The target is the Tautomerase cis-CaaD-like domain-containing protein from Rhizoctonia solani.

Target sequence: MCNSSSVERVAEKEISTSWAIHKNVLNWAKFLSTRTTSHFTHSCQSSTTMPMHRIYVTPGLYSPTEKQALASAITKIYQSFGLPAFYVLVFFIDLPKESYYIGGESNGNFVRFNVQHIARAFPDKEHKLKFMEIYENSLKPFTADKGVDWEVNVDEADPLMWTTNGLAPPAPGSEGEKLWVSLNKAVPFEGPSFRDITE

Starting nanobody, numbered sequentially along its chain: QLQLVESGGGLVQPGGSLRLSCEASGFTFDGNVDYWYRQAPGKQRELVAFIDIIFGTNYADSVKGRFTISRDNAKNTVYLQMNSLRPEDTAIYYCAKAIYLDGKNHEYWGKGTPVTVSS

Backbone model:
């Protein structure tokens, strides 16, 4: 397979992604402005997720090494489904016991995971339950095996209300998303964005 | 040895149908995402469809309603049913499988199967 590209035209191949990056923002802007009017026959099919993970925890429950391992375990889930690593945000929010109450009582042995997805969505009950299984399995060394109580919920957000580095992110599975996977960074790209596939 | 082999391509008239197959061999576990991409001469490779076990199927707008991706785990095979084919669907079609190992996403690609839609 040769040649080029650039990622823009990338190519392909041994063309480094830096060559595609030299394509300028004007091309990206023109692409967005020429979006077609297939409004009539659209079928909604957004898969949306940008995994933001707010993890509320008492200081010292996880060591810095454990925090890194948990953040890495969470990130691997989404990378295995083709999302760029930098989409996965993990925030540890340390709350002292006097700011952390469960059932009206101060608690230092409870971890709360609030997950927000944007770049991918779940089509039905079966897919939601499969995700929860995969997610909980990844958490097990840091939750059940650590003897803490924990709670997880997942929210889904509107991809039209999402930008990164000022860009509407590329459509799922597109060459733009693949470019962002390889560069691990949001850069201008050719091809469809969420603004082209979401109505 | 890990291999993806596409088949089912060929010459077809506009409005016709083809079913592409991608058989995987040598993998010790299933890939997390299965893709179909295509590349027409002189153009960038573009997504056609993908399927995975938690987010389901996704299609490029240009093929929605005409193409269907599916997966048969027992045969380690991914399919692309292409209906109502148009001349602009002419391309080399590639299957790909993404597997996440050792902190890296590994993509495996087939060699491609040509599809020509013309009268």
């Amino acid at each position: 397979m040769c040649n080029s590209s650039s990622v823009e035209r990338v190519a392909e191949k041994e063309i480094s992604t830096s060559w595609a990056i030299h394509k300028n923002v004007l091309n990206w802007a023109k692409f967005l402005s020429t979006r077609t009017t297939s409004h009539f026959t659209h079928s909604c099919q957004s898969s949306t997720t940008m995994p933001m993970h707010r993890i509320y925890v008492t200081p010292g429950l996880y060591s810095p090494t454990e925090k890194q391992a948990l953040a890495s375990a969470i990130t691997k889930i989404y990378q295995s489904f083709g999302l760029p690593a930098f989409y996965v945000l993990v925030f540890f929010i340390d709350l002292p016991k006097e700011s952390y109450y469960i059932g009206g009582e101060s608690n230092g042995n409870f971890v709360r995971f609030n997950v927000q997805h944007i770049a991918r969505a779940f089509p039905d009950k079966e897919h939601k339950l499969k995700f929860m299984e995969i997610y909980e399995n990844s958490l097990k060394p840091f939750t059940a095996d650590k003897g803490v109580d924990w709670e997880v919920n997942v929210d889904e957000a509107d991809p039209l209300m999402w930008t990164t580095n000022g860009l509407a992110p590329p459509a799922p599975g597109s060459e733009g998303e693949k470019l962002w996977v390889s560069l691990n960074k949001a850069v201008p790209f050719e091809g469809p964005s969420f603004r082209d596939i979401t109505e | 040895q890990l291999q993806l082999v596409e088949s089912g391509g060929g010459l077809v008239q506009p409005g016709g149908s083809l079913r592409l197959s991608c058989e995987a061999s040598g993998f010790t576990f299933d890939g997390n995402v299965d893709y179909w991409y295509r590349q027409a001469p002189g153009k960038q490779r573009e997504l056609v469809a993908f399927i995975d076990i938690i987010f389901g199927t996704n299609y490029a707008d240009s093929v929605k309603g005409r193409f269907t991706i599916s997966r048969d785990n027992a045969k380690n095979t991914v399919y692309l049913q292409m209906n109502s084919l148009r001349p602009e669907d002419t391309a080399i079609y590639y299957c790909a499988k993404a597997i996440y190992l050792d902190g890296k996403n590994h993509e495996y690609w087939g060699k491609g199967t040509p599809v020509t839609v013309s009268s």

Everything said here about structures and binding comes from computational prediction rather than measurement.

The first candidate combines I53N in CDR2 with Y100I in CDR3. In the starting nanobody, I53 rests against the target's F81 and K130, while Y100 lies on target residues Q79 and S80 and hydrogen bonds to Q79. Predicted binding is weaker, so the starting design remains the parent, the best design so far. No reliable pose emerges. A more polar side chain at 53 or the missing tyrosine at 100 could be responsible.

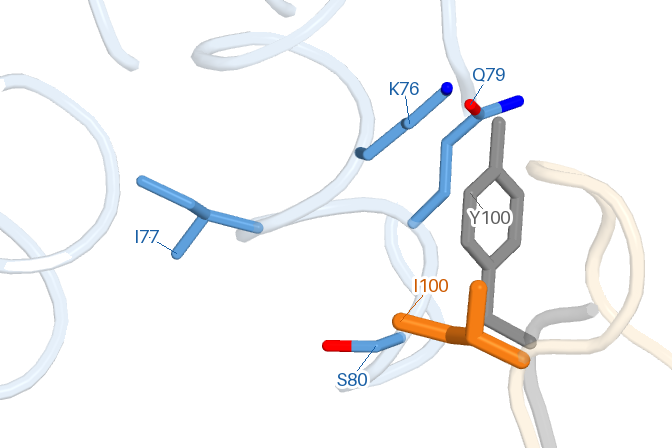
Y100I is overlaid on the parent's pose, with the old side chain gray, the new one orange and target residues K76, Q79 and S80 blue. Throughout, dashed lines are the polar contacts of just the one model drawn; the description keeps to bonds found in a majority of the models.

The next candidate pairs I54T with Y100N. Binder residue I54 sits among the target's F81, F131 and I134, and Y100 contacts Q79 and S80. Predicted affinity decreases, and neither change is kept. The model cannot place this nanobody with confidence. Threonine's hydroxyl probably suits the nonpolar patch poorly, although the loss of Y100 may also contribute.

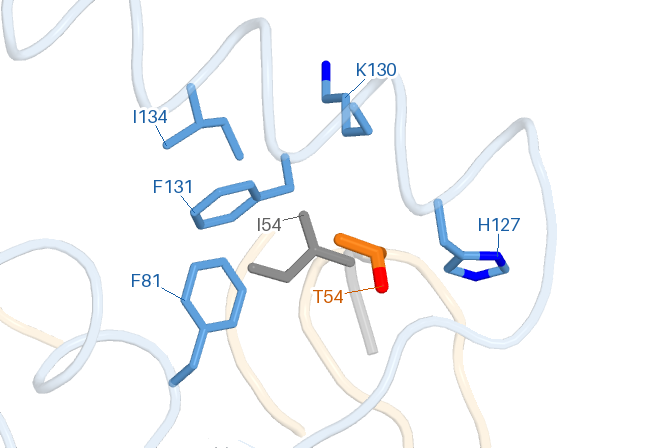
I54T is overlaid on the parent's pose beside target residues F81, F131 and I134.

F55Y adds a hydroxyl to a CDR2 ring that lies against the target's F81, R120 and F122. The modelled interaction gets stronger, and this candidate becomes the parent. The pose shifts, but tyrosine touches the same residues as phenylalanine did, so the contacts do not explain the gain.

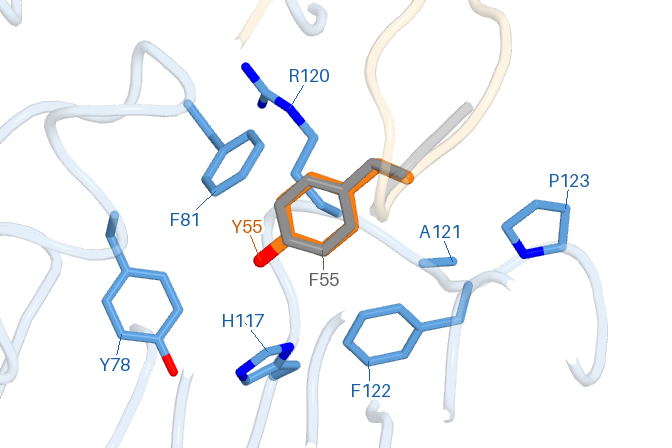
F55Y is shown among target residues F81, R120 and F122.

Y35F and Y55T come together. In CDR1, Y35 only grazes the target's G82 and K178, whereas Y55 presses on F81, R120 and F122. This candidate is expected to be a much weaker binder and is set aside. Its placement is uncertain. The likelier cause is that threonine cannot cover the surface a ring does, though the change at 35 is not tested separately.

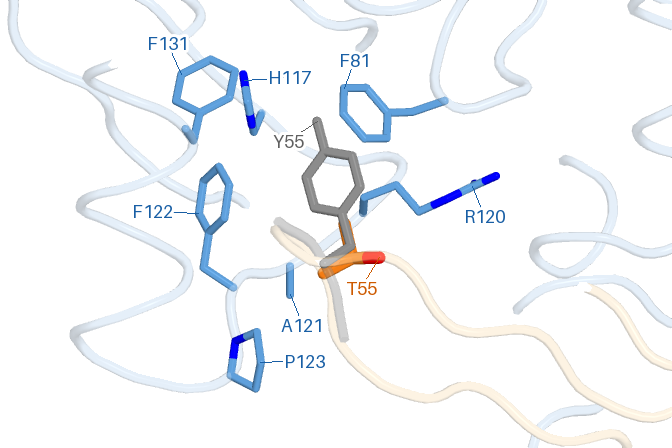
Y55T is superimposed on the parent's pose near target residues F81, R120 and F122.

Two CDR3 changes follow, Y100L and N105Q. The parent's Y100 lies along the target helix bearing K76, Q79 and S80, and its N105 just reaches Q79. Predicted affinity increases, and both changes are carried forward. Leucine keeps the helix contacts, while Q105 hydrogen bonds to the Q79 side chain and the backbone of Q79 and L83, and rests against Q79 and V181. The pose shifts, bringing binder residues E107 and W109 against the target's K178. Glutamine's extra methylene plausibly puts its amide within reach of these partners, but this comparison cannot divide the credit.

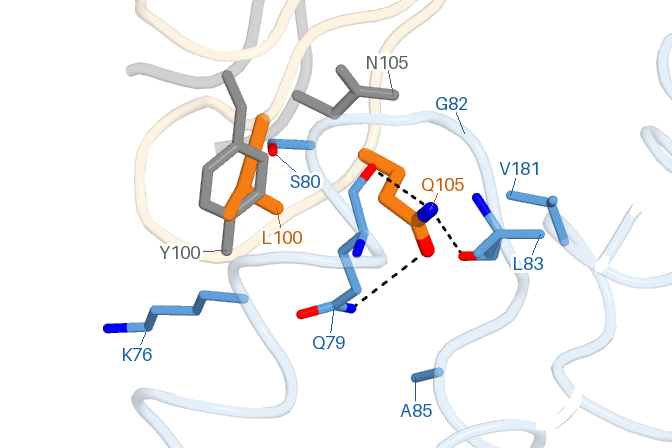
N105Q and Y100L appear with target residues K76, Q79, S80, L83 and V181.

Y55F removes the hydroxyl from binder position 55, where tyrosine now touches the target's T49, R120 and F122. Predicted binding is stronger, making this the new parent. Phenylalanine keeps R120 and F122 and trades T49 for F81 and H117. Elsewhere, binder residues D61 and W109 lose their packing against T198 and K178, respectively. Since tyrosine was favored earlier, the preferred ring seems to depend on the pose, which has moved with the CDR3 changes.

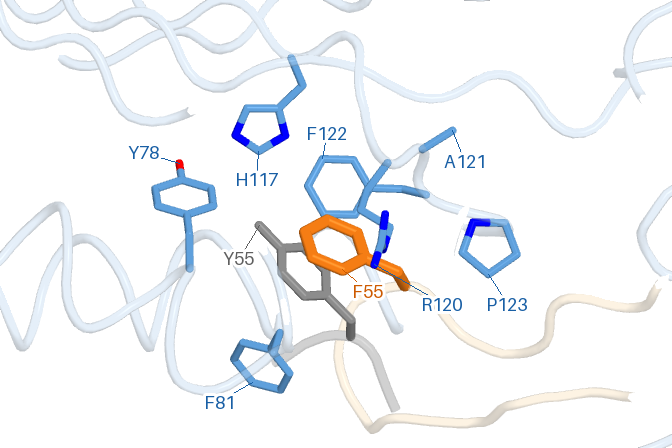
Y55F is shown with target residues F81, H117, R120 and F122.

Another candidate introduces two charges, F29R and L100D. F29 in CDR1 has no persistent contact with the target, while L100 leans on its K76, Q79 and S80. The modelled interaction gets weaker, and the parent stands. R29 makes no lasting contact either, and D100 only brushes K76 and S80. The binder's Q105 loses its packing and side-chain hydrogen bond with Q79, and F55 loses H117, although D61 regains T198. Aspartate probably covers the helix poorly despite the nearby lysine, but an indirect effect of R29 remains possible.

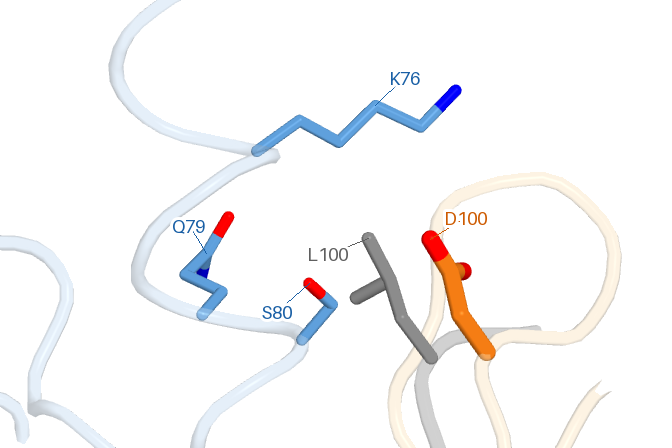
L100D appears beside target residues K76, Q79 and S80.

D52G removes a CDR2 side chain that touches the target's F81. Predicted affinity decreases sharply, and aspartate stays. There is no dependable pose to inspect. Glycine gives up the side-chain contact and adds backbone freedom, which may loosen the loop that presents binder residues 53 to 55.

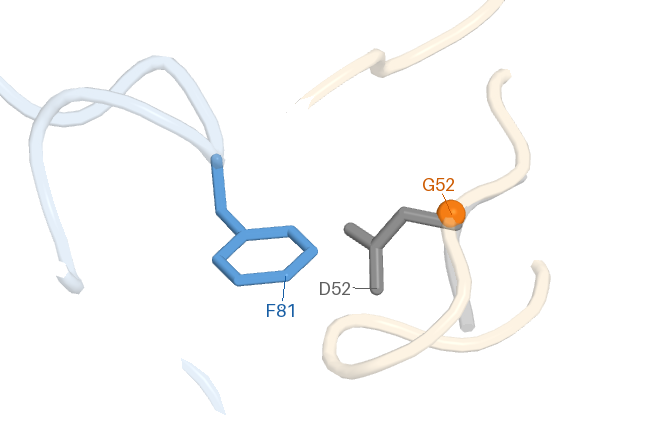
D52G is overlaid on the parent's pose next to target residue F81.

Q105N shortens the CDR3 side chain that hydrogen bonds to the target's Q79 and L83 and touches V181. Predicted binding is far weaker, so glutamine is retained. The complex is no longer modelled with confidence, presumably because the same amide on a shorter stem falls short of its partners. As a lone change, this shows that Q105 matters in this parent and suggests that it contributed to the earlier paired gain.

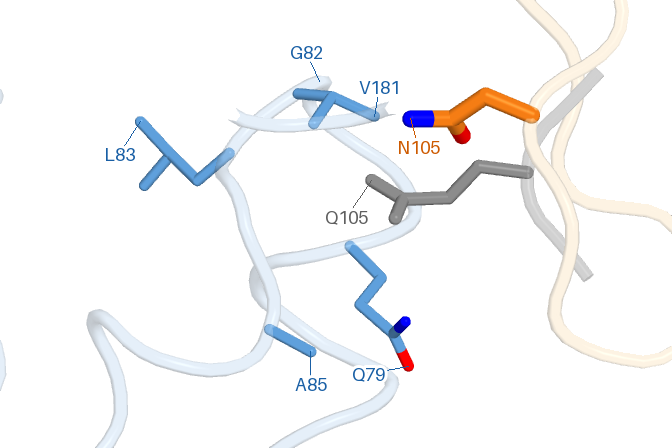
Q105N is shown with target residues Q79, L83 and V181.

G31L enlarges a CDR1 residue while I54V trims one in CDR2. G31 scarcely meets the target's S80 and F81, and I54 contacts F81, F122, K130, F131 and I134. The candidate is expected to be a stronger binder and takes over as parent. In a shifted pose, L31 covers S80, F81 and I134, while V54 keeps F81, F122 and F131. The two side chains may share this largely hydrophobic surface more effectively, though neither change is tested alone.

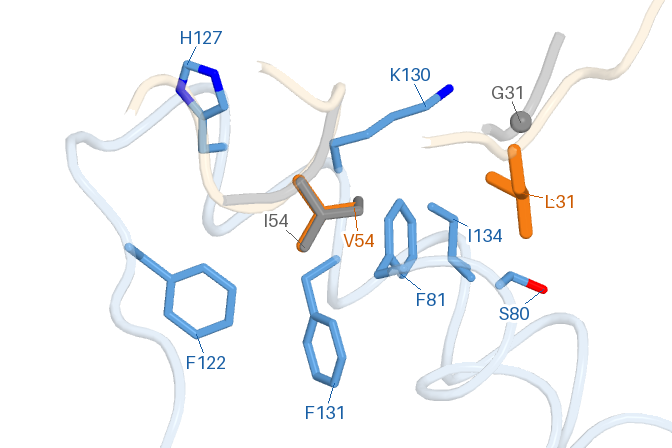
I54V and G31L appear among target residues S80, F81, F122, F131 and I134.

G103W places a bulky indole in CDR3, where glycine makes only glancing contact with the target's K76. The modelled interaction gets much weaker, and the change is dropped. No trustworthy pose results. Tryptophan may collide with the target helix, or the loop may need a backbone shape that glycine adopts more easily.

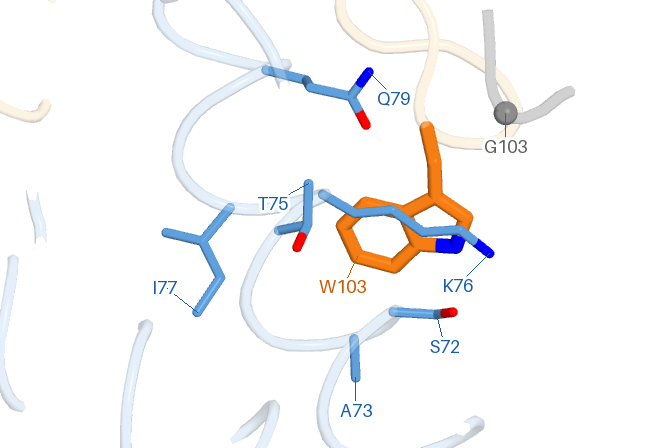
G103W is superimposed on the parent's pose near target residues T75, K76 and Q79.

Y35W is then combined with F55S. The binder's Y35 lightly touches target residues G82 and G173, and its F55 nestles among F81, H117, R120 and F122. Predicted affinity decreases greatly, leaving the parent in place. The binding geometry is unresolved. As with threonine earlier, a small polar residue at 55 probably leaves the aromatic site unfilled, but added bulk at 35 could also do harm.

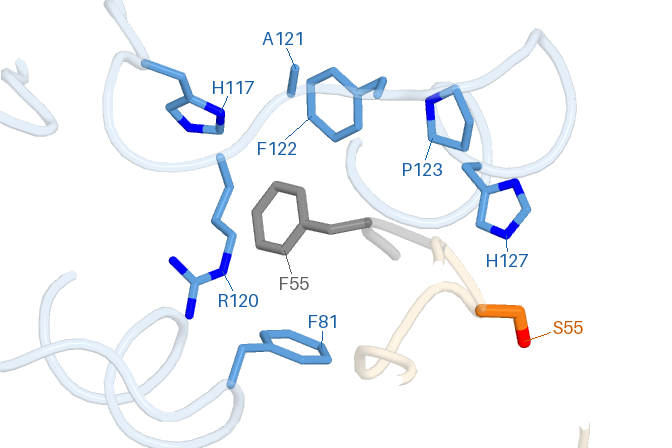
F55S is overlaid on the parent's pose among target residues F81, H117, R120 and F122.

L31M exchanges a branched CDR1 side chain for an unbranched one where the binder meets the target's S80, F81 and I134. Predicted binding is essentially unchanged, and leucine stays. Methionine reaches the same residues, which suggests that nonpolar bulk of about this size matters more here than exact shape.

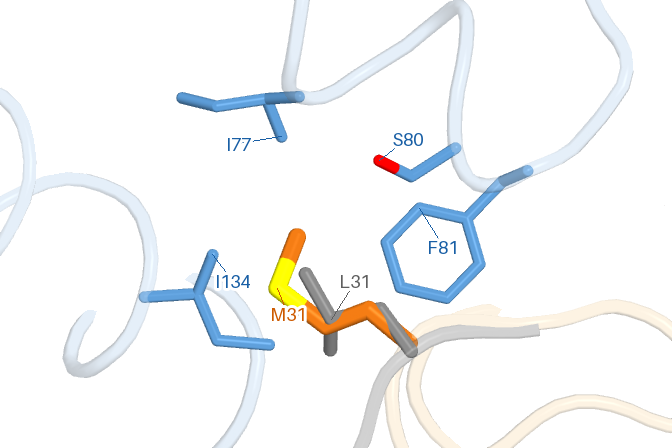
L31M is shown beside target residues S80, F81 and I134.

V54K puts lysine in CDR2 where valine contacts the target's F81, F122 and F131. This is expected to be a far weaker binder and is not carried forward. The model finds no convincing placement. Burying a charge among phenylalanines is costly, and the target's nearby K130 may add repulsion.

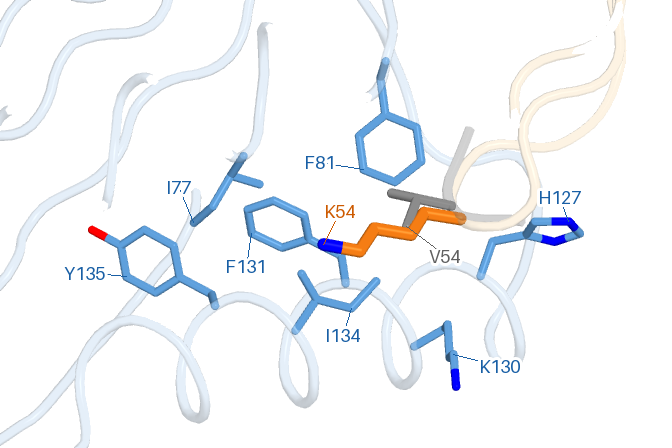
V54K is laid onto the parent's pose with target residues F81, K130, F131 and I134.

I53V takes one carbon from the CDR2 side chain resting on the target's F81 and K130. Predicted affinity stays about level, and the parent keeps isoleucine. Valine preserves those contacts, so the extra carbon appears to contribute little.

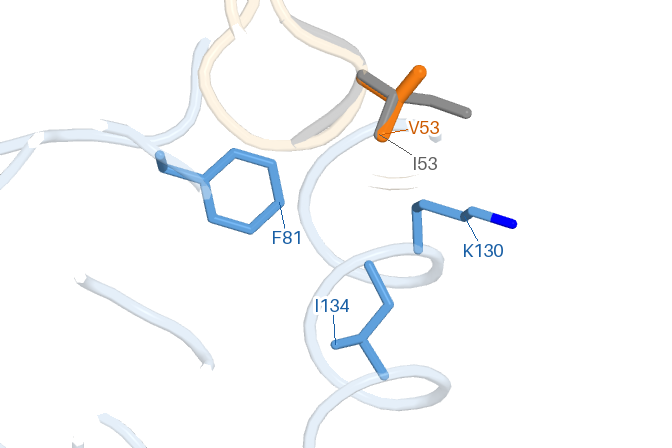
I53V appears with target residues F81, K130 and I134.

D52V and F55I bring two branched aliphatic residues into CDR2. Both original residues touch the target's F81, and F55 also meets H117, R120 and F122. Predicted binding is much weaker, and both changes are discarded. With the pose in doubt, the cause can only be inferred: isoleucine may be a poor substitute for a flat ring, or aspartate may support the loop in a way valine cannot.

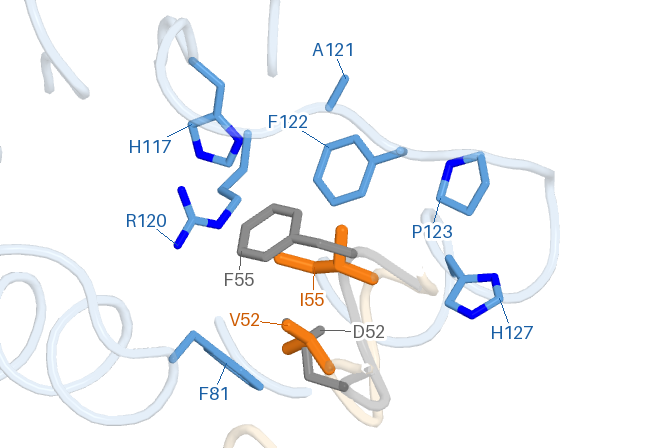
F55I and D52V are overlaid on the parent's pose near target residues F81, H117, R120 and F122.

D52W and F55M alter the same binder positions, replacing the aspartate beside the target's F81 and the ring among F81, H117, R120 and F122. The modelled interaction gets far weaker, and the parent is retained. Again no reliable pose is obtained. Tryptophan may crowd F81, and methionine lacks an aromatic face, but their effects cannot be separated.

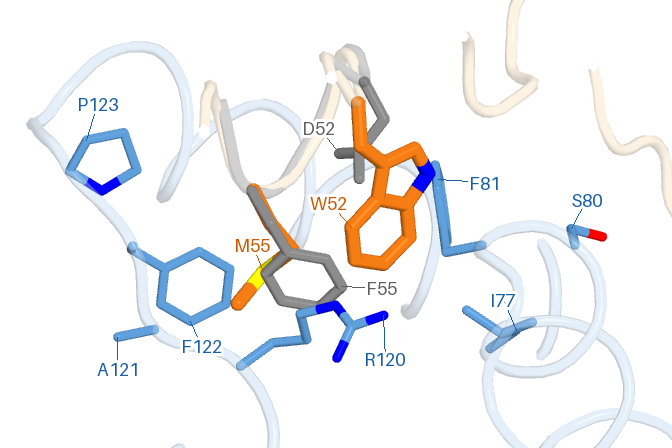
F55M and D52W are superimposed on the parent's pose beside target residues F81, R120 and F122.

The best design overall is the parent formed by G31L and I54V. It also carries Y100L and N105Q, with position 55 back at its original phenylalanine. Its interface is modelled with confidence, and its predicted binding is far stronger than that of the starting nanobody.

Final sequence: QLQLVESGGGLVQPGGSLRLSCEASGFTFDLNVDYWYRQAPGKQRELVAFIDIVFGTNYADSVKGRFTISRDNAKNTVYLQMNSLRPEDTAIYYCAKAILLDGKQHEYWGKGTPVTVSS

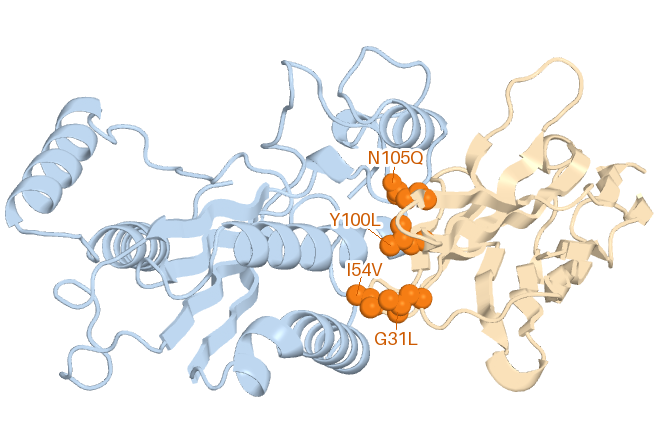
The whole final complex shows the target in pale blue and the binder in pale orange, with side chains that differ from the start as orange spheres.

The predictions favor a binder that surrounds the target's F81, using positions 31, 33 and 52 to 55. Leucine or methionine suits 31, isoleucine or valine suits 53, and a compact nonpolar residue suits 54. Aspartate is preferred at 52 and an aromatic ring at 55, with phenylalanine ahead once CDR3 carries L100 and Q105. In that loop, leucine lies along the target helix, and glutamine has the reach to hydrogen bond to Q79 and L83.

Around this core, the model retains contacts that no candidate tests. Binder residues R45 and E107 form salt bridges with the target's E175 and K178, respectively. The binder's Y37, L47 and F50 gather at G173, and its D61 and K64 hydrogen bond to T198.

The predictions argue most directly against glycine at binder position 52, lysine at 54, tryptophan at 103 and asparagine at 105. On the less certain evidence of paired changes, they also disfavor polar residues at 53 or 54, valine or tryptophan at 52, aspartate at 100 and loss of the ring at 55.